# Mutating a nanobody against a Sphingomonadales polyketide cyclase

The nanobody covers a mixed surface on its target, a polyketide cyclase from Sphingomonadales. A helix presents leucine, isoleucine and alanine side chains beside a loop bearing phenylalanine and tryptophan. Neighbouring strands and loops mingle more hydrophobic residues with serines and positive charges, and the arginine-rich tail lies nearby.

Target sequence: MVEETVFAAPISQLRIWSLLSDLPTYRQWHPHYRFMRRCQKGCHAQMSRLFFNWRRIRMWVKIESEEKPRVFGWTSKLSSLCRINERYVIVPTQGGADIQHIVEFKGVLGEIAGRLSRREIREEMAQQDAALLKALKKQTLRPPRGKGQLKLVPASTRRRTND

Starting nanobody: QVQLQESGGGLVQAGGSLRLSCAASGNIDNIILTGWYRQAPGKEREFVAGIFVGGLIVYADSVKGRFTISRDNAKNTVYLQMNSLKPEDTAVYYCAVELPDESDYPGPARYWGQGTQVTVSS

This is the structural model for those sequences.
Amino acid sequence: MVEETVFAAPISQLRIWSLLSDLPTYRQWHPHYRFMRRCQKGCHAQMSRLFFNWRRIRMWVKIESEEKPRVFGWTSKLSSLCRINERYVIVPTQGGADIQHIVEFKGVLGEIAGRLSRREIREEMAQQDAALLKALKKQTLRPPRGKGQLKLVPASTRRRTND
Amino acid sequence: QVQLQESGGGLVQAGGSLRLSCAASGNIDNIILTGWYRQAPGKEREFVAGIFVGGLIVYADSVKGRFTISRDNAKNTVYLQMNSLKPEDTAVYYCAVELPDESDYPGPARYWGQGTQVTVSS
């Protein structure tokens, strides 16, 4: 199941990507997500997510930034049966950029859970899109923050398959 | 750590009903999914019904309309009401919970109950 929105911003592609990738600032502008910590090695970060104004849950997400400055996103394993990919695709325009916000539900239960929650997902995405636009318009000369502003978590001493 | 205690299994005639219970204790504040699974002899364990955080309920197609999952938050207990039981519902039924990975690495952690036998005779 895929849910998506498209909206325009009077801000350059690179500046939009820079705000989206500045994980420490999410607590300042994002209505539902906070980033708490990041692994020293690899591409994982700990997200604190508010679900439908109900309950805040901490989870690890895989940051996906392979297509800088065009695409930024992450993948959450909500459960062993439900994965959520969330990403922004940024396309330059004469007046700034178009932003495509995409939320994709995968896994045995992901397709069903996404369909049953479609209205709540749309409401959350609308709030997130409005907050992103507001943050982009406010951010004109603010220097970008470095990756070291999140608490870094050293490589685990436990066995792993994706190190 | 989460501990799960299942109860309510047994022997029942086809067309009958049973109610399974799963009581959870321990570090339960971060549960994302509470679910019922079943495993028939010689088959893989399959999803039956679950409650996601926020109250979303999901059923497998094979049980939709016959089984009802519910939650008593005060008792930290999840129930599976099984109606119109068929011989093909015969299995060991397991309660499971999934939490965000408690380690510094990605992936949900899953904890299982010991299972309760459900036998449906024709």

Every structure and binding effect described here is a computed prediction, with nothing measured. Residues are numbered sequentially along each chain, without an antibody numbering scheme. Mutations are always in the nanobody, whose binding loops are CDR1, CDR2 and CDR3. Each mutant is made from, and compared with, the best design so far, called the template.

1. With D29->Q in CDR1 and E98->M in CDR3, predicted affinity falls. In the template, D29 makes a backbone hydrogen bond to target R55, and E98 hydrogen-bonds to target S80. Methionine lacks glutamate's polar tip, which may matter, but the mutant cannot be placed reliably and neither mutation is tested alone.

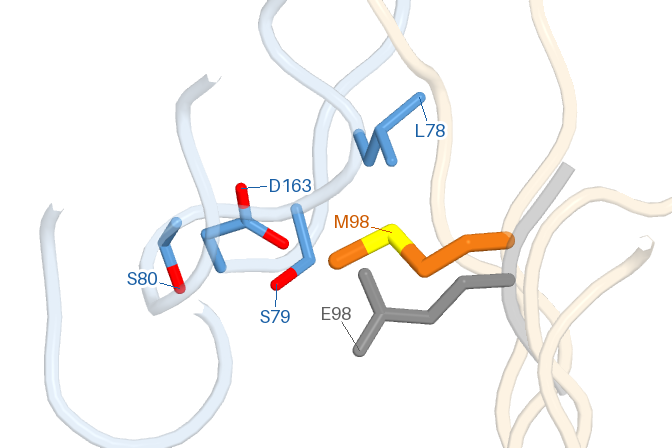
E98->M near target L78, S79 and S80, with the old side chain in gray, the new one in orange and target residues in blue. Each close-up shows one of several predicted models, with close polar atoms joined by dashes; the discussion ignores those that don't recur across predictions.

2. The mutant combining F52->P, D101->G, Y105->L and R110->Q is expected to be a far weaker binder. The template's F52, in CDR2, nestles among target L78, C82, L109 and A113. In CDR3, D101 forms a salt bridge with target R158, Y105 leans on target R160 and R110 hydrogen-bonds to target S80. All these side chains are replaced at once, and no dependable binding geometry emerges.

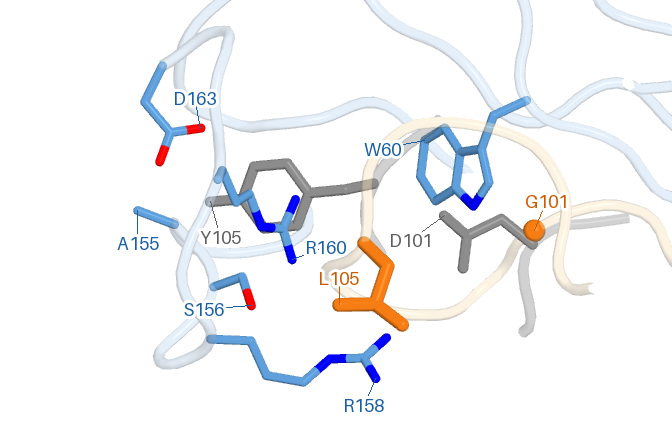
Y105->L and D101->G near target W60, R158 and R160, with the mutant laid onto the template's pose.

3. D104->E in CDR3 leaves predicted affinity about the same, so the template stays. A salt bridge to target R37 gives way to a backbone hydrogen bond with target H44 and packing against target R158, apparently an even trade.

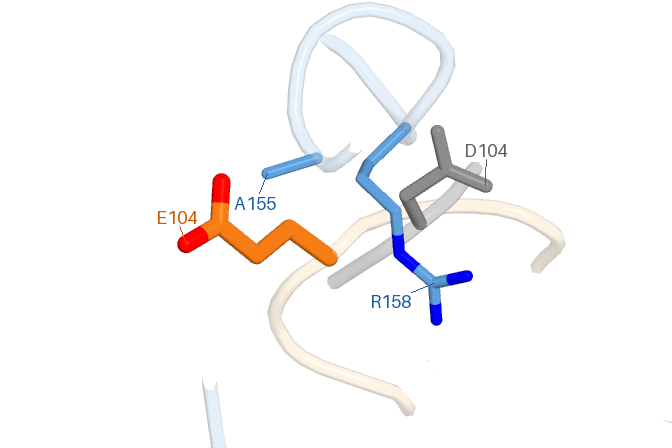
D104->E beside target A155 and R158, with the template laid onto the new pose.

4. D104->W is predicted to bind about as well as the template and is not kept. The tryptophan gives up the salt bridge and rests on target H44 and W60. Since both an acid and a large aromatic are tolerated, position 104 seems undemanding.

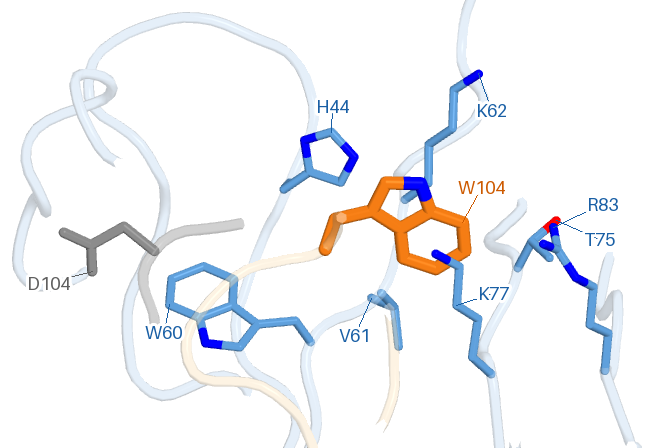
D104->W near target H44, W60 and K77, with the template laid onto the new pose.

5. P100->N, S103->D, A109->I and R110->A, all in CDR3, give a mutant that is predicted to bind better and becomes the template. N100 keeps proline's contact with target M59 but loses target I57. D103 only grazes target R158, and the serine's hydrogen bonds to target W60 and R158 are gone. A110 drops the bond to target S80, while position 109 has no lasting contact before or after. These contacts do not explain the gain.

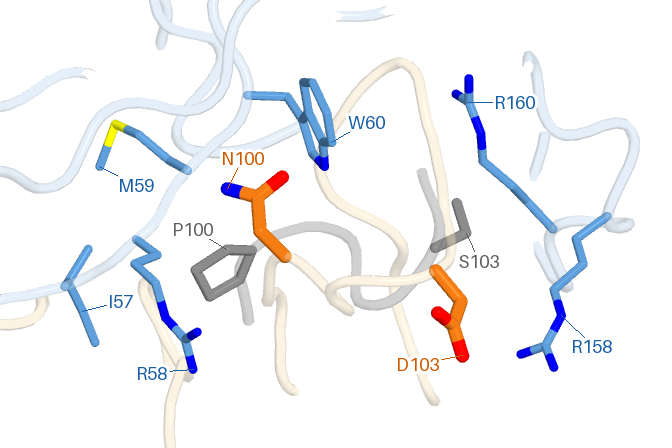
P100->N and S103->D near target I57, M59, W60 and R158.

6. After L56->Y in CDR2, predicted affinity falls sharply. The leucine fits against A113 and L116 on the target helix. Tyrosine may be too bulky or too polar for that spot, though the mutant's position is too uncertain to tell.

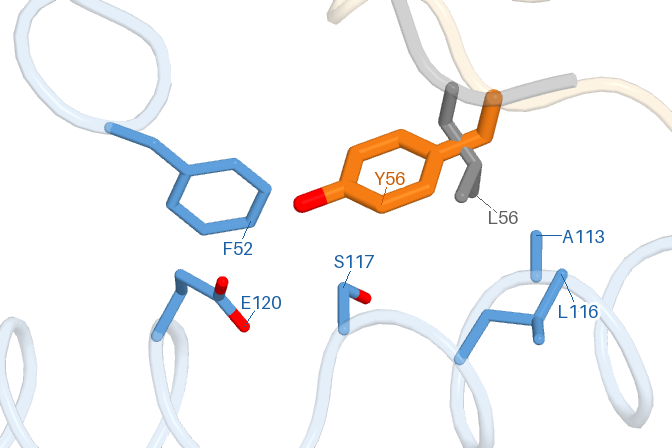
L56->Y beside target A113, L116, S117 and E120.

7. Y105->P in CDR3 is expected to make a stronger binder and is carried forward. In the current template, the tyrosine lies against target C39, H44 and W60 and hydrogen-bonds to that histidine. Proline retains target C39 and W60, and its rigid ring may hold the loop in a useful shape. Contacts also shift elsewhere, with nanobody L33 and V58 both reaching target L109.

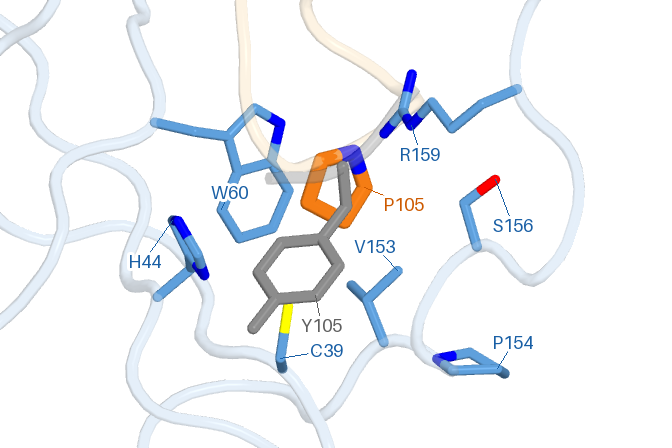
Y105->P near target C39, H44 and W60.

8. With E98->D, predicted affinity rises, and this mutant becomes the template. The glutamate touches target L78 and S79, whereas the shorter aspartate touches only the serine. Nanobody F52 regains target C82, a contact lost in the previous step, while framework Y37 leaves target L81. A shorter acid may let the neighbouring hydrophobic residues settle more comfortably.

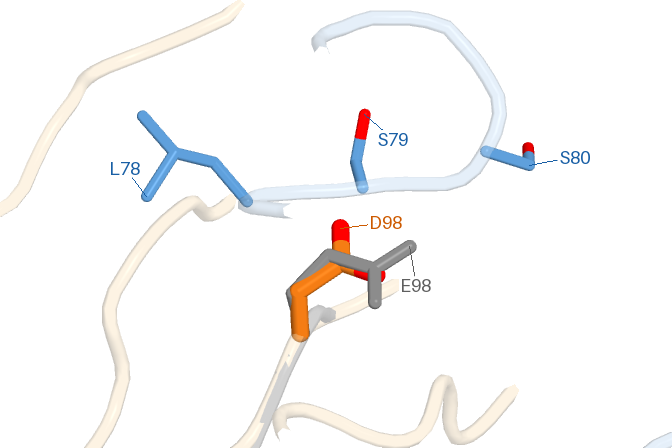
E98->D beside target L78, S79 and S80.

9. The CDR3 mutant G107->F is predicted to bind worse. Glycine only brushes target W60, and phenylalanine adds packing against target K77, but nanobody P108 next door loses target M59. Glycine can adopt backbone angles that are difficult for other residues, and the loop may need that freedom.

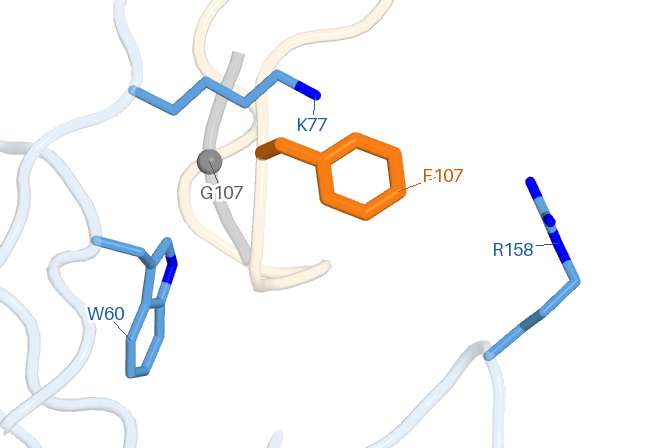
G107->F near target W60, K77 and R158.

10. Pairing D98->I with I109->Y makes predicted affinity fall steeply. I98 still meets target S79 and adds target D163, while Y109 finds target R158. Meanwhile, nanobody V53, V58 and P108 lose target W54, A113 and M59, respectively. New contacts with the target's tail seem a poor exchange for hydrophobic packing on its body.

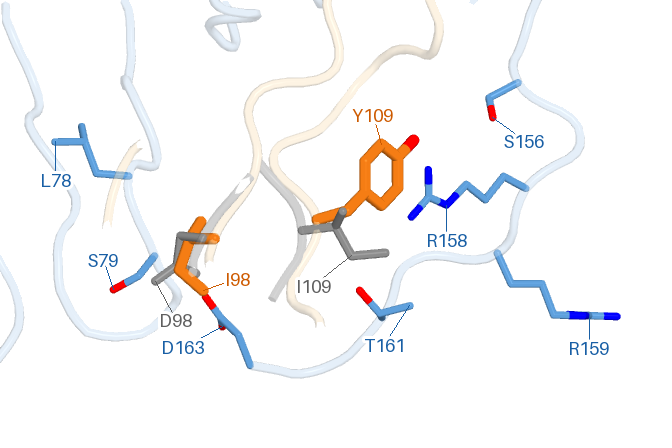
I109->Y and D98->I near target S79, R158 and D163.

11. A mutant carrying F52->D, Y59->R, P105->S and P106->F is predicted to bind far worse. In the template, Y59 only skims target I112, but P105 sits on target C39 and W60, and P106 on target H44. The mutant has no trustworthy placement. Putting a charge into the hydrophobic site of nanobody F52 is a plausible cause, as is removing both prolines.

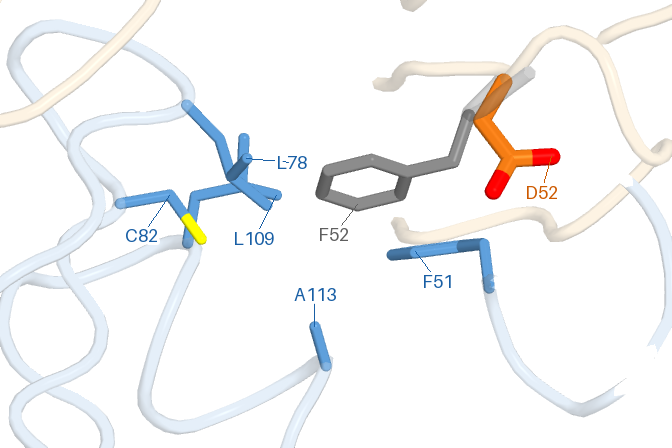
F52->D among target L78, C82, L109 and A113, with the mutant laid onto the template's pose.

12. Together, I32->N, I57->L, D103->N and P105->Q are expected to yield a weaker binder. In CDR1, N32 stays against target L78 and adds a hydrogen bond to its backbone, while nanobody position 57 remains at the fringe of target L116. N103 loses the salt bridge that D103 now makes with target R37, and Q105 gives up proline's packing on target C39 and W60. The cost cannot be assigned to any one mutation.

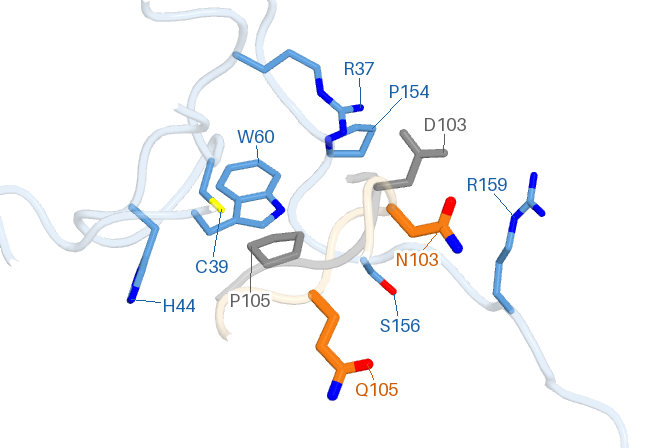
P105->Q and D103->N near target R37, C39, H44 and W60.

13. With L33->S, G54->E, D104->F and I109->V, predicted affinity falls a long way. S33 loses leucine's hold on target L109, and E54 presses on target F51, which glycine hardly reaches. F104 trades the aspartate's current polar bonds with target S156 and R158 for packing on target T157 and R159, and V109 stays peripheral. Given the earlier tolerance at 104, the new polar residues facing hydrophobic surface are the likelier causes.

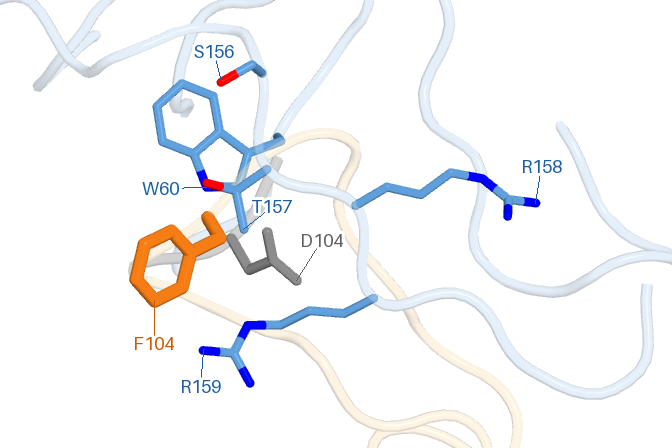
D104->F near target S156, T157, R158 and R159.

14. The combination of L56->I, D104->Q, P105->W and G107->Y is predicted to bind much worse. I56 keeps leucine's helix contacts and adds target S117, and W105 covers more of the target than proline does. However, Q104 loses the salt bridge to target R158, Y107 finds no stable partner, and nanobody N100 and E102 lose backbone-mediated hydrogen bonds to target R58 and W60. The large rings may distort CDR3.

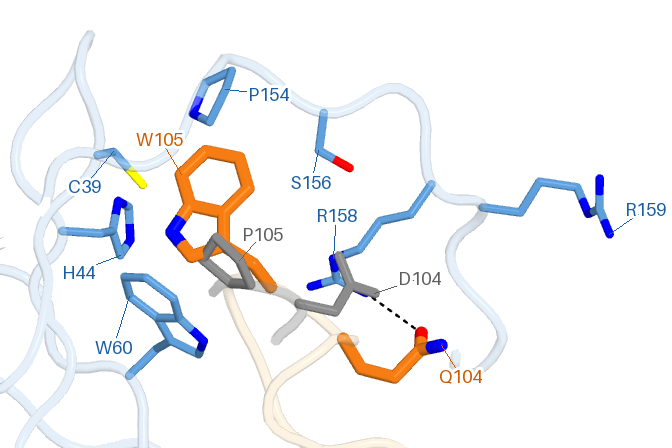
P105->W and D104->Q near target C39, H44, W60 and R158.

15. V53->F with D104->S is expected to be a stronger binder, and both mutations enter the template. In CDR2, valine touches target F51 and W54, and phenylalanine extends this to target R55 and I57. Nanobody I32 and L56 also pick up target M59 and W54, respectively. S104 gives up the bonds to target S156 and R158, so fuller hydrophobic packing is the likelier explanation, although neither mutation is tested alone.

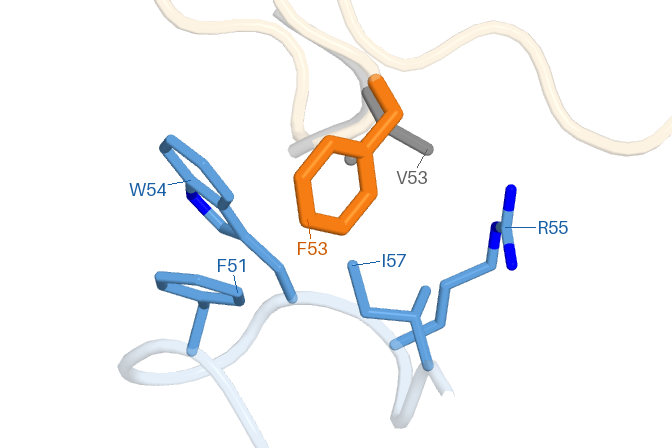
V53->F beside target F51, W54, R55 and I57.

16. With L99->Y and G107->R in CDR3, the nanobody is predicted to bind worse. Position 99 has no persistent target contact in either form, and arginine gains none in place of glycine's light touch on target W60. Nanobody I32 also loses target M59. An indirect effect on loop shape would fit the other replacements of G107.

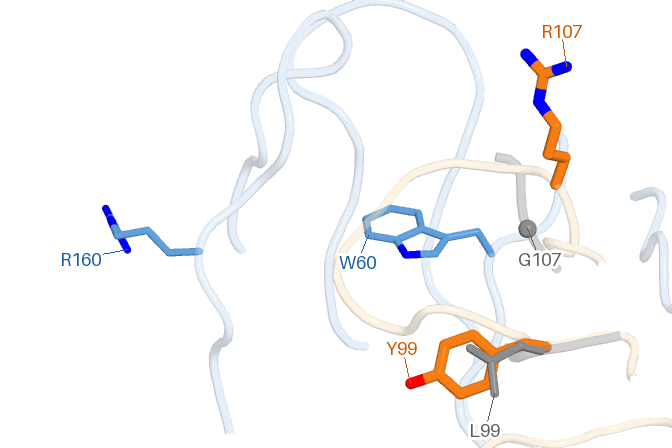
G107->R and L99->Y with target W60 and R160.

17. F52->H alone is expected to give a far weaker binder. The phenylalanine is now surrounded by target W54, L78, C82, L109 and A113, and histidine holds none of them steadily. The nanobody shifts, and its L56 leaves target W54 and L116. New hydrogen bonds from D98 to target S80 do not appear to compensate. A smaller, more polar ring seems unable to anchor this site.

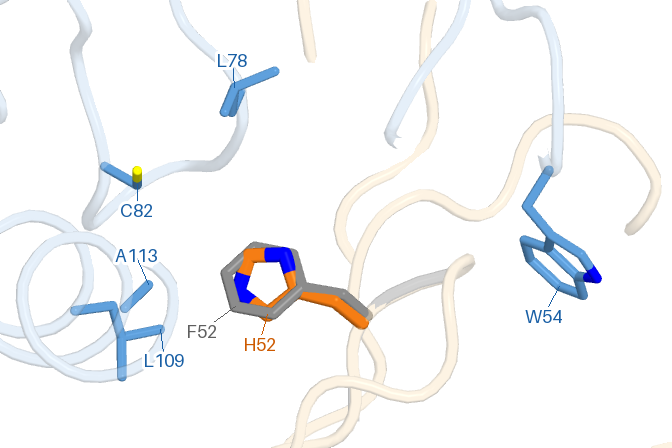
F52->H with target W54, L78, C82, L109 and A113.

18. For I32->T, predicted affinity falls. Isoleucine spans target M59 and L78, whereas threonine keeps only the leucine and hydrogen-bonds to its backbone. Nanobody F52 and V58 both lose target L109. As with asparagine at this position, the added hydrogen bond brings no net benefit, which suggests that hydrophobic bulk matters more.

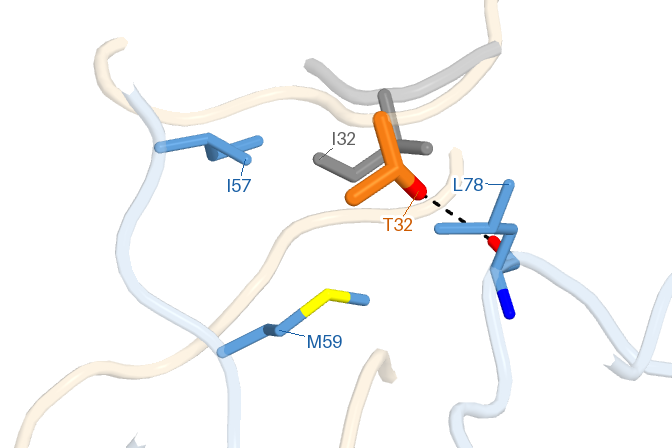
I32->T near target I57, M59 and L78.

The best design is mutant 15, which is predicted to bind far better than the starting nanobody and has a confidently modelled interface. It carries V53->F, E98->D, P100->N, S103->D, D104->S, Y105->P, A109->I and R110->A.

Final nanobody: QVQLQESGGGLVQAGGSLRLSCAASGNIDNIILTGWYRQAPGKEREFVAGIFFGGLIVYADSVKGRFTISRDNAKNTVYLQMNSLKPEDTAVYYCAVDLNDEDSPPGPIAYWGQGTQVTVSS

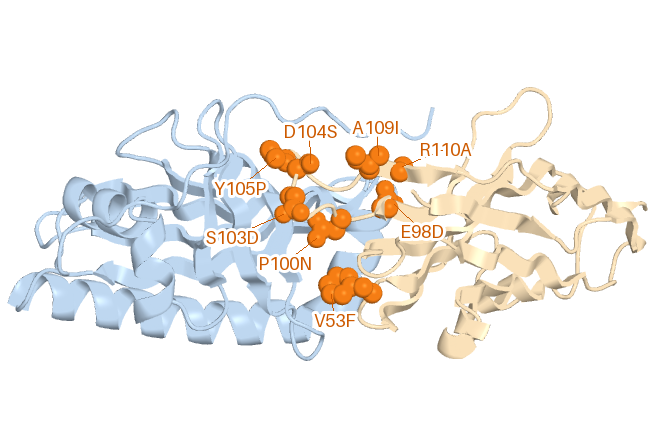
The whole final complex, with the target in pale blue, the nanobody in pale orange and the side chains that differ from the start as orange spheres.

The predictions favor a binder that covers the target's helix and aromatic loop with well-fitted hydrophobic side chains. The clearest anchor is nanobody F52, set among target W54, L78, C82, L109 and A113. Beside it, F53 lies on target F51 and W54, and I32 bridges target M59 and L78. Nanobody L33, F47, L56 and V58 line the helix.

In CDR3, the predictions favor a short acid at 98 beside target S79, proline at 105 against target C39, H44 and W60, and glycine at 107. Nanobody P106 and P108 add packing, N100 and E102 supply hydrogen bonds to the target's strands, and D103 pairs with target R37, though their separate contributions are untested. Position 104 accepts varied side chains.

The changes to avoid, by these predictions, are polar residues at nanobody positions 32 and 52, tyrosine at 56 and large side chains at 107. Extra hydrogen bonds or contacts with the target's tail are not expected to help when they cost hydrophobic packing at the centre of the interface.